The starting design is a nanobody whose modelled pose lays its CDR2 alongside a strand of the target, an S1-C subfamily serine protease from Rhizobium, while CDR1 and CDR3 reach a neighbouring helix. All structures and outcomes here come from computation, with nothing measured by experiment.

Target sequence: MVSDAPVAEPAAPRTIHIARGPLADAEMANSPDGPGARVVVVAEGSVAAQAGLQPDDVIVALDQQPVTDVGQLLSILVKEHARALITVVRNGHRLFVAADVQTQ

Starting nanobody: QVQLQESGGGLVQPGGSLRLSCAASGDISRFDLVGWYRQAPGHQRELVAVKGKNDAEAYTESVKGRFTISRDNARKMVYLQMNSLKPEDTAVYYCNAQYIVGPGGGISIEDYWGQGTQVTVSS

This is the structural model for those sequences.
């Protein structure tokens, strides 16, 4: 029996699709659990996939510059000109992922 | 010192189109990142679209394929072409431009914001 109105489904997390430039064809969202940009989608064959980024990775730094959200990640990426060292948290562990973020 | 002024907002039916314009009082070619953000009542301001001087583009997923950001440095304009508008696109839209200094221990951002233009999508 229904005692309350149906529970509304939680809103889908807002994601940012990177259409062009460094890390193109990845989708990111602000980390729900603290600072960082969480990887939501990594398209097959993309720079992000080739670098070894995986869904649910949380990007917390790029070349040791802290990344607090997707907006800051995008700001840092616009200044990058070469390979970058991406610091991610994956399954509770910090990892380093090297990526060629210069895409033409 | 740069000032940004949005225009082009208004009331439109679902499925309609609008083009937002953002006029800058100064040279926008120096900005590393330009963009559009929006805020509905009771919600946080959210990124809609950004375009970098390196031609990077990013969009919030809900507008992907429907909205296109562009910039015209000669005319000192930033645009947002908004097609296939939906009621959930209703918000105040803000133009943003960033001059970004880094690295060396962290980036430093000079943010410039417009005052916003209302977009209402309603039948």
């Amino acid at each position: 029996m229904v005692s309350d109105a149906p529970v509304a489904e939680p809103a889908a997390p807002r994601t940012i699709h990177i259409a062009r430039g460094p890390l193109a064809d990845a989708e990111m969202a602000n980390s729900p659990d603290g600072p960082g940009a969480r990887v939501v989608v990594v398209a097959e064959g993309s720079v992000a996939a080739q670098a070894g980024l995986q869904p649910d990775d949380v990007i917390v730094a790029l070349d040791q510059q802290p990344v607090t959200d997707v907006g800051q990640l995008l700001s840092i990426l616009v200044k990058e000109h070469a390979r970058a060292l991406i610091t991610v948290v994956r399954n509770g562990h910090r990892l380093f992922v090297a990526a060629d973020v210069q895409t033409q | 010192q740069v000032q940004l002024q949005e225009s082009g907002g208004g009331l439109v039916q679902p499925g309609g189109s609008l083009r937002l314009s953002c006029a800058a009082s100064g040279d926008i070619s120096r900005f590393d990142l330009v963009g559009w953000y929006r805020q509905a009542p009771g919600h946080q301001r959210e990124l809609v679209a950004v375009k970098g001087k390196n031609d990077a583009e990013a969009y919030t997923e809900s507008v992907k394929g429907r909205f296109t950001i562009s910039r015209d440095n000669a005319r000192k304009m930033v645009y947002l072409q908004m097609n296939s508008l939906k009621p959930e696109d209703t918000a105040v839209y803000y133009c943003n431009a960033q001059y970004i200094v880094g690295p060396g221990g962290g980036i430093s951002i000079e943010d410039y914001w417009g005052q916003g233009t209302q977009v209402t999508v309603s039948s």

Residues are numbered sequentially along each chain, not by an antibody scheme. The binder's Glu57, Tyr59 and Glu61 form backbone hydrogen bonds with the target between Thr15 and Arg20. Its Asp32, Glu46 and Lys64 make salt bridges with the target's Lys79, Arg14 and Glu27, respectively.

What happens with glycine in place of Pro103, a CDR3 residue that has no consistent contact with the target? The variant ranks higher and becomes the best design so far. The glycine only grazes the target's Gln65, and the binder's Arg38 now lies near the target's Arg14, a like charge. Neither explains the gain, which may come from freeing the loop of proline's rigid ring.

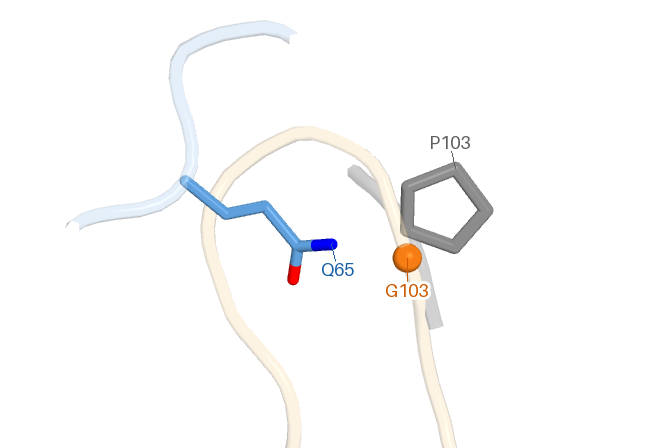
Glycine in place of Pro103 near the target's Gln65, with the old side chain gray, the new one orange and target residues blue. The close-ups each come from a single predicted structure, whose polar contacts are dashed; only those that persist from model to model count as bonds in the text.

How does the design fare with leucine in place of Ile100, which rests against the target's Ser75 and Lys79 and hydrogen-bonds to Lys79 through its backbone? It ranks far lower. Leucine keeps those contacts, but the binder's Ile107 loses a backbone hydrogen bond to the target's Gln65. Isoleucine branches closer to the backbone and may help shape CDR3, though the contacts hardly account for so large a drop.

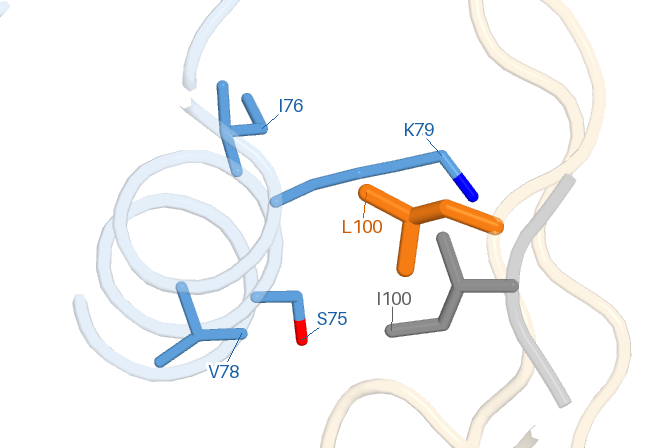
Leucine in place of Ile100, with the target's Ser75, Ile76, Val78 and Lys79.

Besides its backbone bond to Gln65, the binder's Ile107 lies against the target's Gln65, Ser75 and Ile76. What follows from valine in place of Ile107? The predicted loss is large. Valine keeps both interactions with Gln65 but no longer reaches the helix residues Ser75 and Ile76, and the binder's Asn54 now meets the target's Thr103. Being one carbon shorter probably costs valine its hold on the helix.

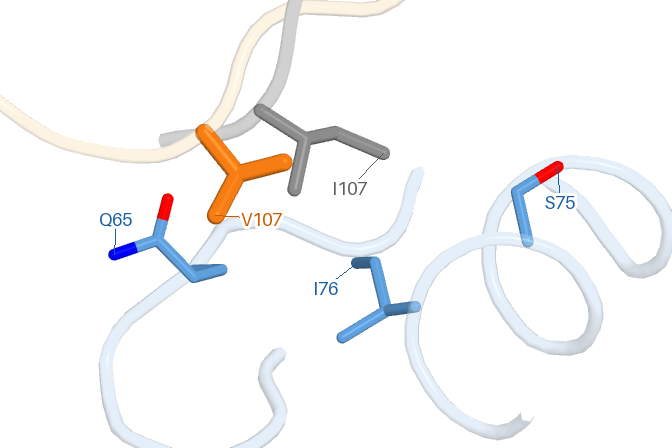
Valine in place of Ile107, with the target's Gln65, Ser75 and Ile76.

And what about serine in place of Ile107, facing the same three target residues? This variant ranks much worse than the best design so far. Serine just brushes Gln65, without the hydrogen bond or the helix contacts. Together with valine, it suggests that the position needs a nonpolar side chain long enough to reach Ile76.

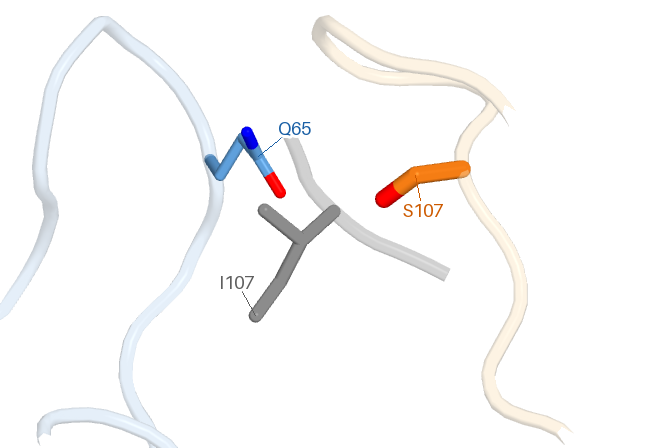
Serine in place of Ile107, with the target's Gln65.

In CDR2, Ala58 sits against the target's Ile18 and Leu74, between strand and helix. What does asparagine in place of Ala58 do? By the model, the variant is far less likely to bind, and it has no reliable placement on the target. A larger, polar group probably fits poorly between two hydrocarbon side chains and may disturb the strand pairing on either side.

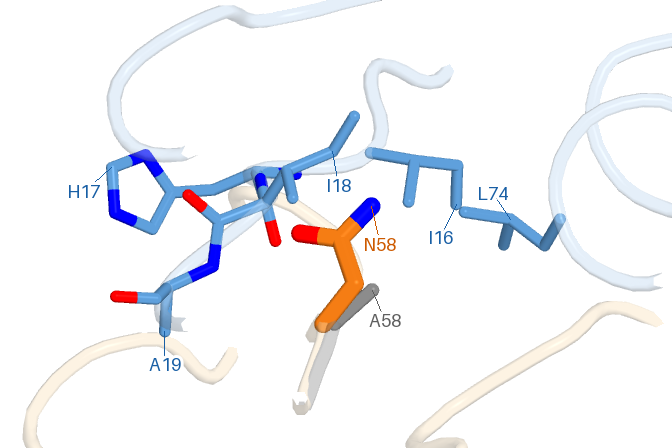
Asparagine in place of Ala58, with the target's Ile16 to Ala19 and Leu74.

What is the effect of glutamate in place of Gly103, the CDR3 residue that skims the target's Gln65? The ranking hardly moves, and glycine stays. Glutamate makes a hydrogen bond to the target's His81, and the binder's Arg38 is no longer near the target's Arg14. The new bond may be too exposed to water to add much.

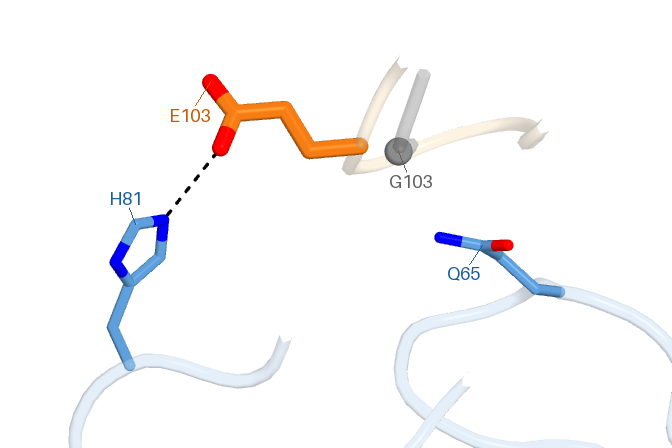
Glutamate in place of Gly103, with the target's Gln65 and His81.

How does serine in place of Gly103 compare at that same spot near Gln65? It is predicted to be harmless but no help, and serine makes no lasting contact. Since glycine, glutamate and serine rank alike, the earlier gain seems to come from removing proline more than from adding glycine.

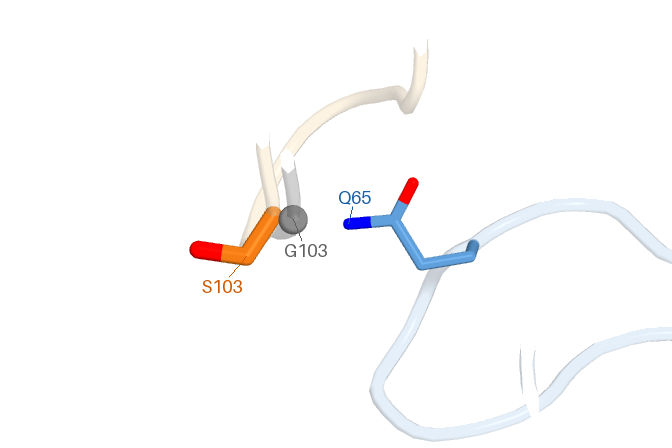
Serine in place of Gly103, with the target's Gln65.

Ala56 in CDR2 has only glancing contact with the target's Arg20, Gly21 and Pro22. What comes of leucine in place of Ala56? The substitution is predicted to be helpful, and this variant, which keeps Gly103, is now the best design so far. Leucine nestles against the target's Pro22, Leu74 and Val78. The binder's Asn54 also gains contact with Pro22 and hydrogen bonds to the backbone of the target's Leu77 and Val78. Leucine likely fills a hydrophobic hollow that alanine leaves open, settling the loop against the helix.

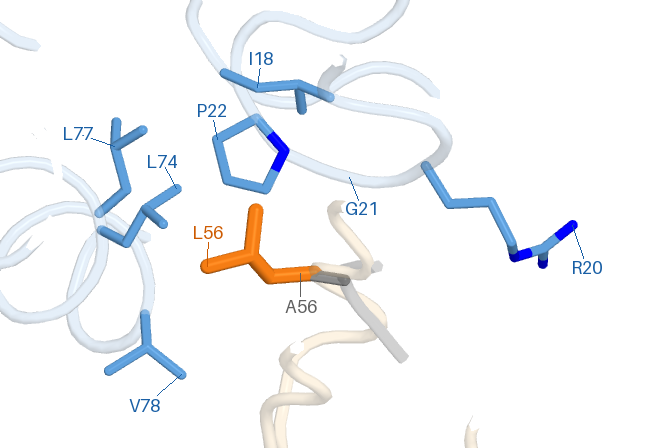
Leucine in place of Ala56, with the target's Pro22, Leu74, Leu77 and Val78 among the residues drawn.

Where does serine in place of Ala58 leave the design, given alanine's contacts with the target's Ile18 and Leu74? It ranks far lower, with no trustworthy model of the complex. Serine adds just a hydroxyl, yet it fares as poorly as asparagine. The site appears to be tight, intolerant of a buried polar group, or both.

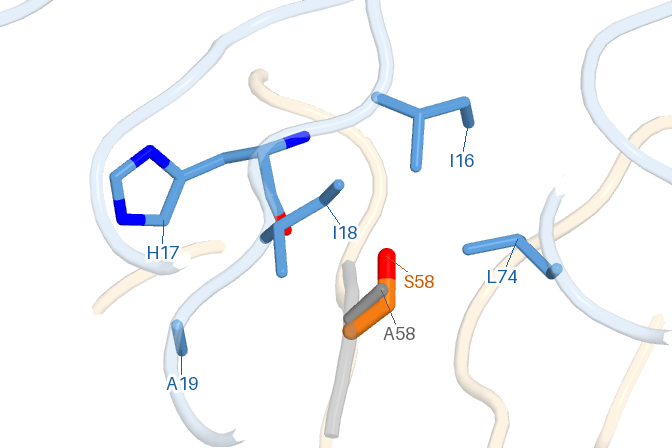
Serine in place of Ala58, with the target's Ile16 to Ala19 and Leu74.

The binder's Asp55 forms a salt bridge with the target's Arg20. What results from glycine in place of Asp55? The variant ranks about level, and aspartate is retained. Glycine gives up the bridge and only brushes Arg20 and Gly21. That charge pair seems to contribute little, as is common where water competes for both partners.

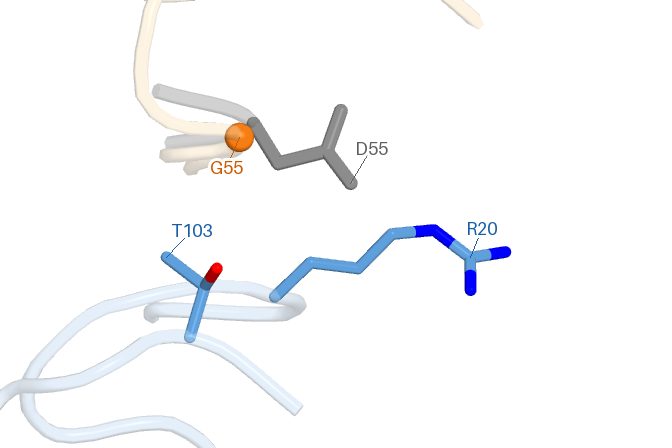
Glycine in place of Asp55, with the target's Arg20 and Thr103.

What about leucine in place of Gly102, a CDR3 residue with no regular partner on the target? There is no clear predicted gain or loss, so glycine remains. Leucine leans on the target's Lys79, while the binder's Ile107 loses its backbone bond to Gln65. The two changes may cancel, or both may be minor. Either way, losing that bond need not be costly, so it is a weak explanation for the drop with leucine at position 100.

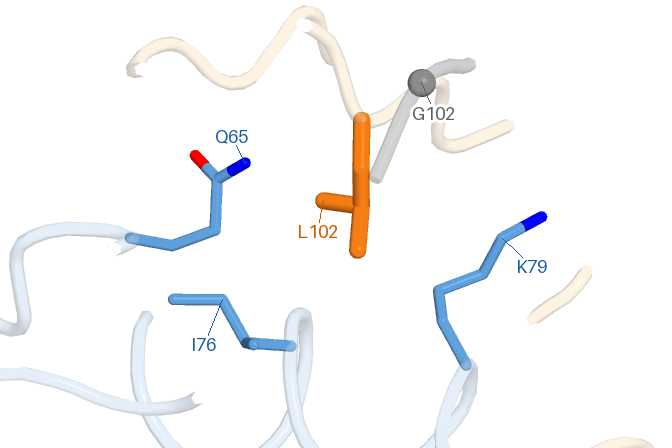
Leucine in place of Gly102, with the target's Gln65, Ile76 and Lys79.

Lys53 in CDR2 makes only faint contact with the target's Val78. How does serine in place of Lys53 rank? It comes out about the same and is not carried forward. Serine touches Val78 just as lightly, which suggests that the interface makes little use of lysine's length or charge.

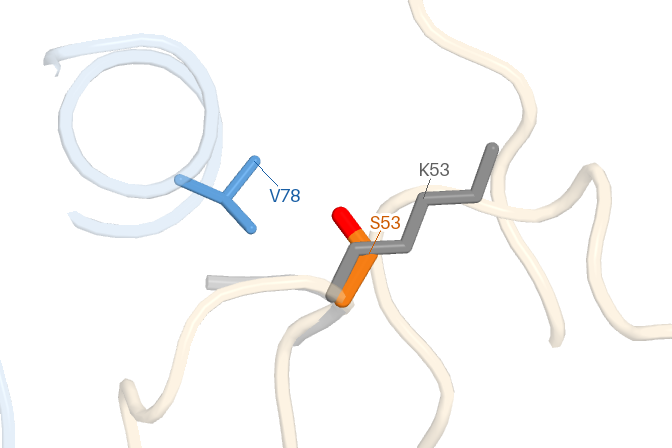
Serine in place of Lys53, with the target's Val78.

What does the model make of proline in place of Gly105, which grazes the target's Gln65 from CDR3? The substitution is predicted to be neutral, and glycine is kept. Proline skims the target's Asp63, Gln64 and Gln65, and the binder's Asn54 loses a hydrogen bond to the backbone of the target's Glu80. The loop apparently accommodates a rigid residue here more readily than at position 103.

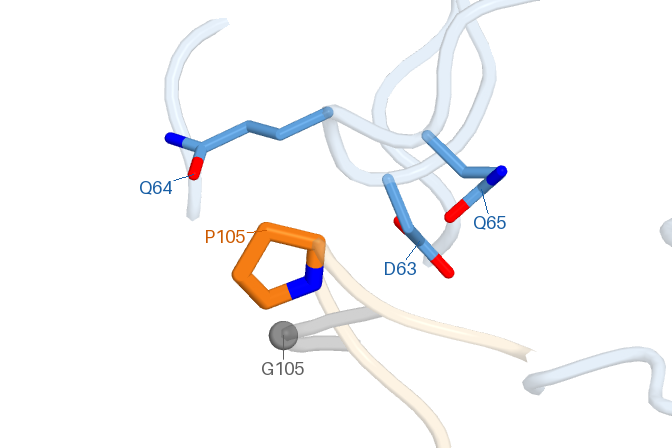
Proline in place of Gly105, with the target's Asp63, Gln64 and Gln65.

Leu56 of the binder lies against the target's Pro22, Leu74 and Val78. What happens with arginine in place of Leu56? A large loss is predicted, and the model finds no dependable way to seat the nanobody. Arginine would bring a bulky, charged group to a nonpolar patch close to the target's own Arg20, which probably explains the result.

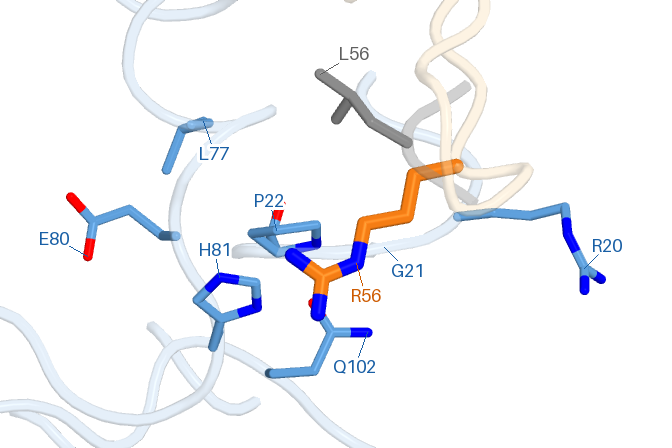
Arginine in place of Leu56, with the target's Arg20, Pro22, Leu77 and Glu80 among the residues drawn.

Gln98 in CDR3 hydrogen-bonds to the target's Ser75. What is the effect of lysine in place of Gln98? The ranking is essentially unchanged, so glutamine stays. Lysine loses the bond and merely brushes Ser75, while the binder's Glu46 regains contact with the target's Arg14 beyond their salt bridge. The bond to Ser75 appears dispensable.

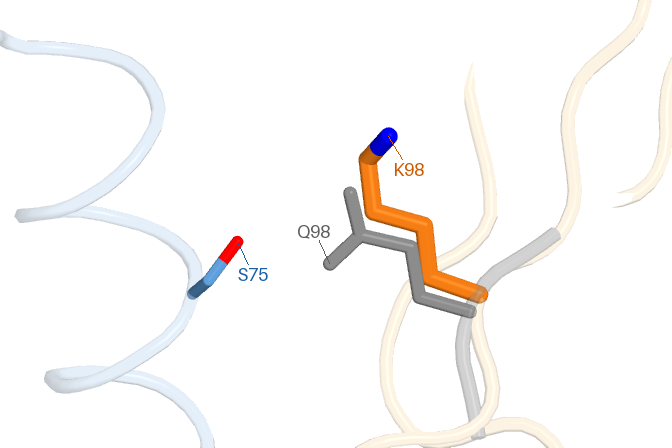
Lysine in place of Gln98, with the target's Ser75.

How does glutamate in place of Leu56 fare against the target's Pro22, Leu74 and Val78? The variant ranks far worse, and its position on the target is uncertain. Charges of both signs do badly here, so the likely problem is burying any charge among these nonpolar residues.

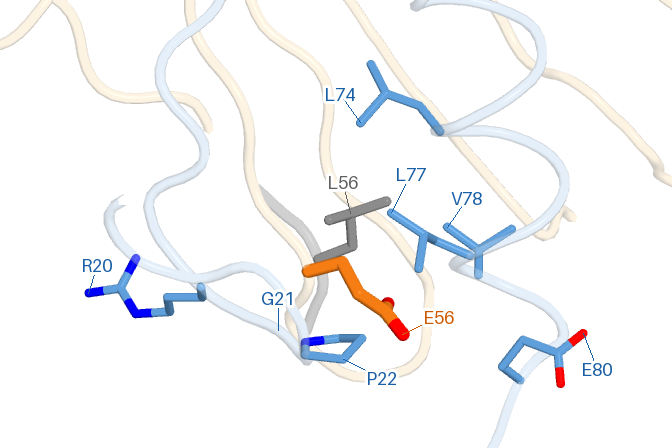
Glutamate in place of Leu56, with the target's Arg20, Pro22, Leu74 and Val78 among the residues drawn.

The backbone of Gly104 in CDR3 hydrogen-bonds to the target's Gln65. What follows from arginine in place of Gly104? It is predicted to be harmless, without a gain, and is not adopted. Arginine finds no stable partner, the bond to Gln65 disappears, and so does the one from the binder's Asn54 to the target's Glu80. This part of the loop probably carries little of the interface.

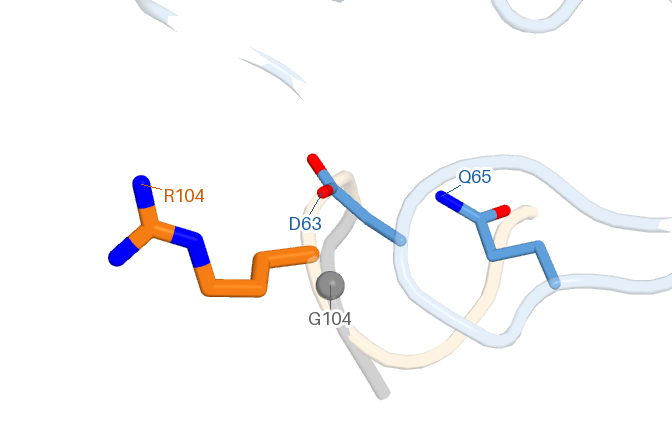
Arginine in place of Gly104, with the target's Asp63 and Gln65.

What about methionine in place of Leu56, whose neighbours are the target's Pro22, Leu74 and Val78? The two rank about equally, and leucine is retained. Methionine covers the same three residues and also reaches the target's Leu77, while the binder's Asn54 loses its contact with Pro22 and its bond to Glu80. The hollow seems to need a sizeable nonpolar side chain more than one exact shape.

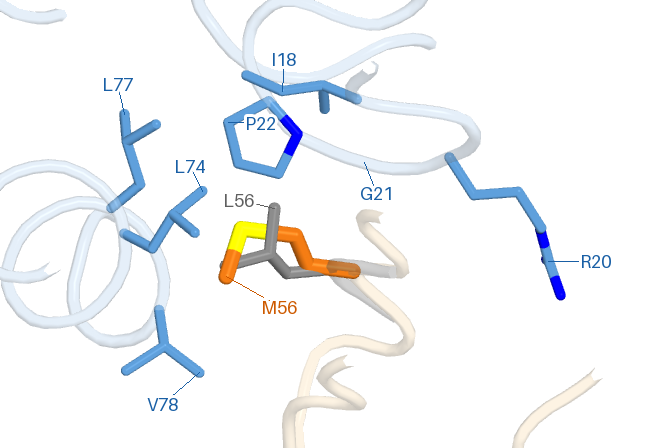
Methionine in place of Leu56, with the target's Pro22, Leu74, Leu77 and Val78 among the residues drawn.

The best design overall carries glycine in place of Pro103 and leucine in place of Ala56. It ranks far higher than the starting nanobody, and its interface is predicted with confidence.

Final nanobody: QVQLQESGGGLVQPGGSLRLSCAASGDISRFDLVGWYRQAPGHQRELVAVKGKNDLEAYTESVKGRFTISRDNARKMVYLQMNSLKPEDTAVYYCNAQYIVGGGGGISIEDYWGQGTQVTVSS

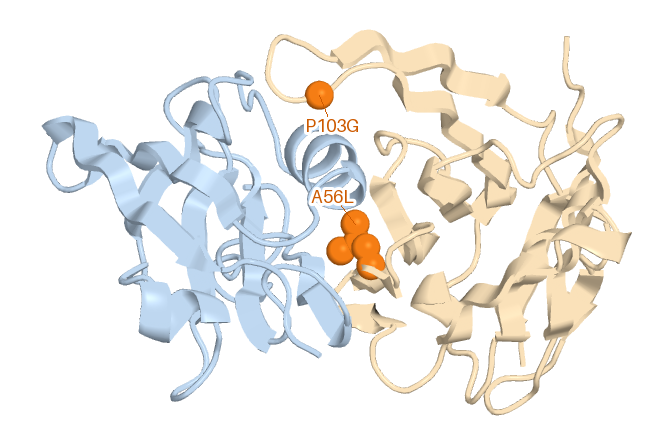
The whole final complex, with the target pale blue, the binder pale orange and the side chains that differ from the start as orange spheres.

Against this target, the predictions favor a CDR2 that pairs with the strand and fills the nonpolar surface between strand and helix. Binder position 56 does best with leucine or methionine against the target's Pro22, Leu74 and Val78, and position 58 with alanine against Ile18 and Leu74. In CDR3, isoleucine is favored at position 100, beside the target's Ser75 and Lys79, and at position 107, although the final model shows only a backbone bond to Gln65 there. The strand hydrogen bonds and the salt bridges from the binder's Asp32, Glu46 and Lys64 persist, but no variant tests them directly.

The predictions argue against charge at binder position 56, polar side chains at 58, smaller ones at 107, leucine at 100 and proline at 103. Positions 53, 55, 98 and 102 to 105 otherwise accept the substitutions tried, and the polar contacts gained or lost there make little predicted difference. What the model rewards most consistently is a well-fitted nonpolar side chain beside the target's helix.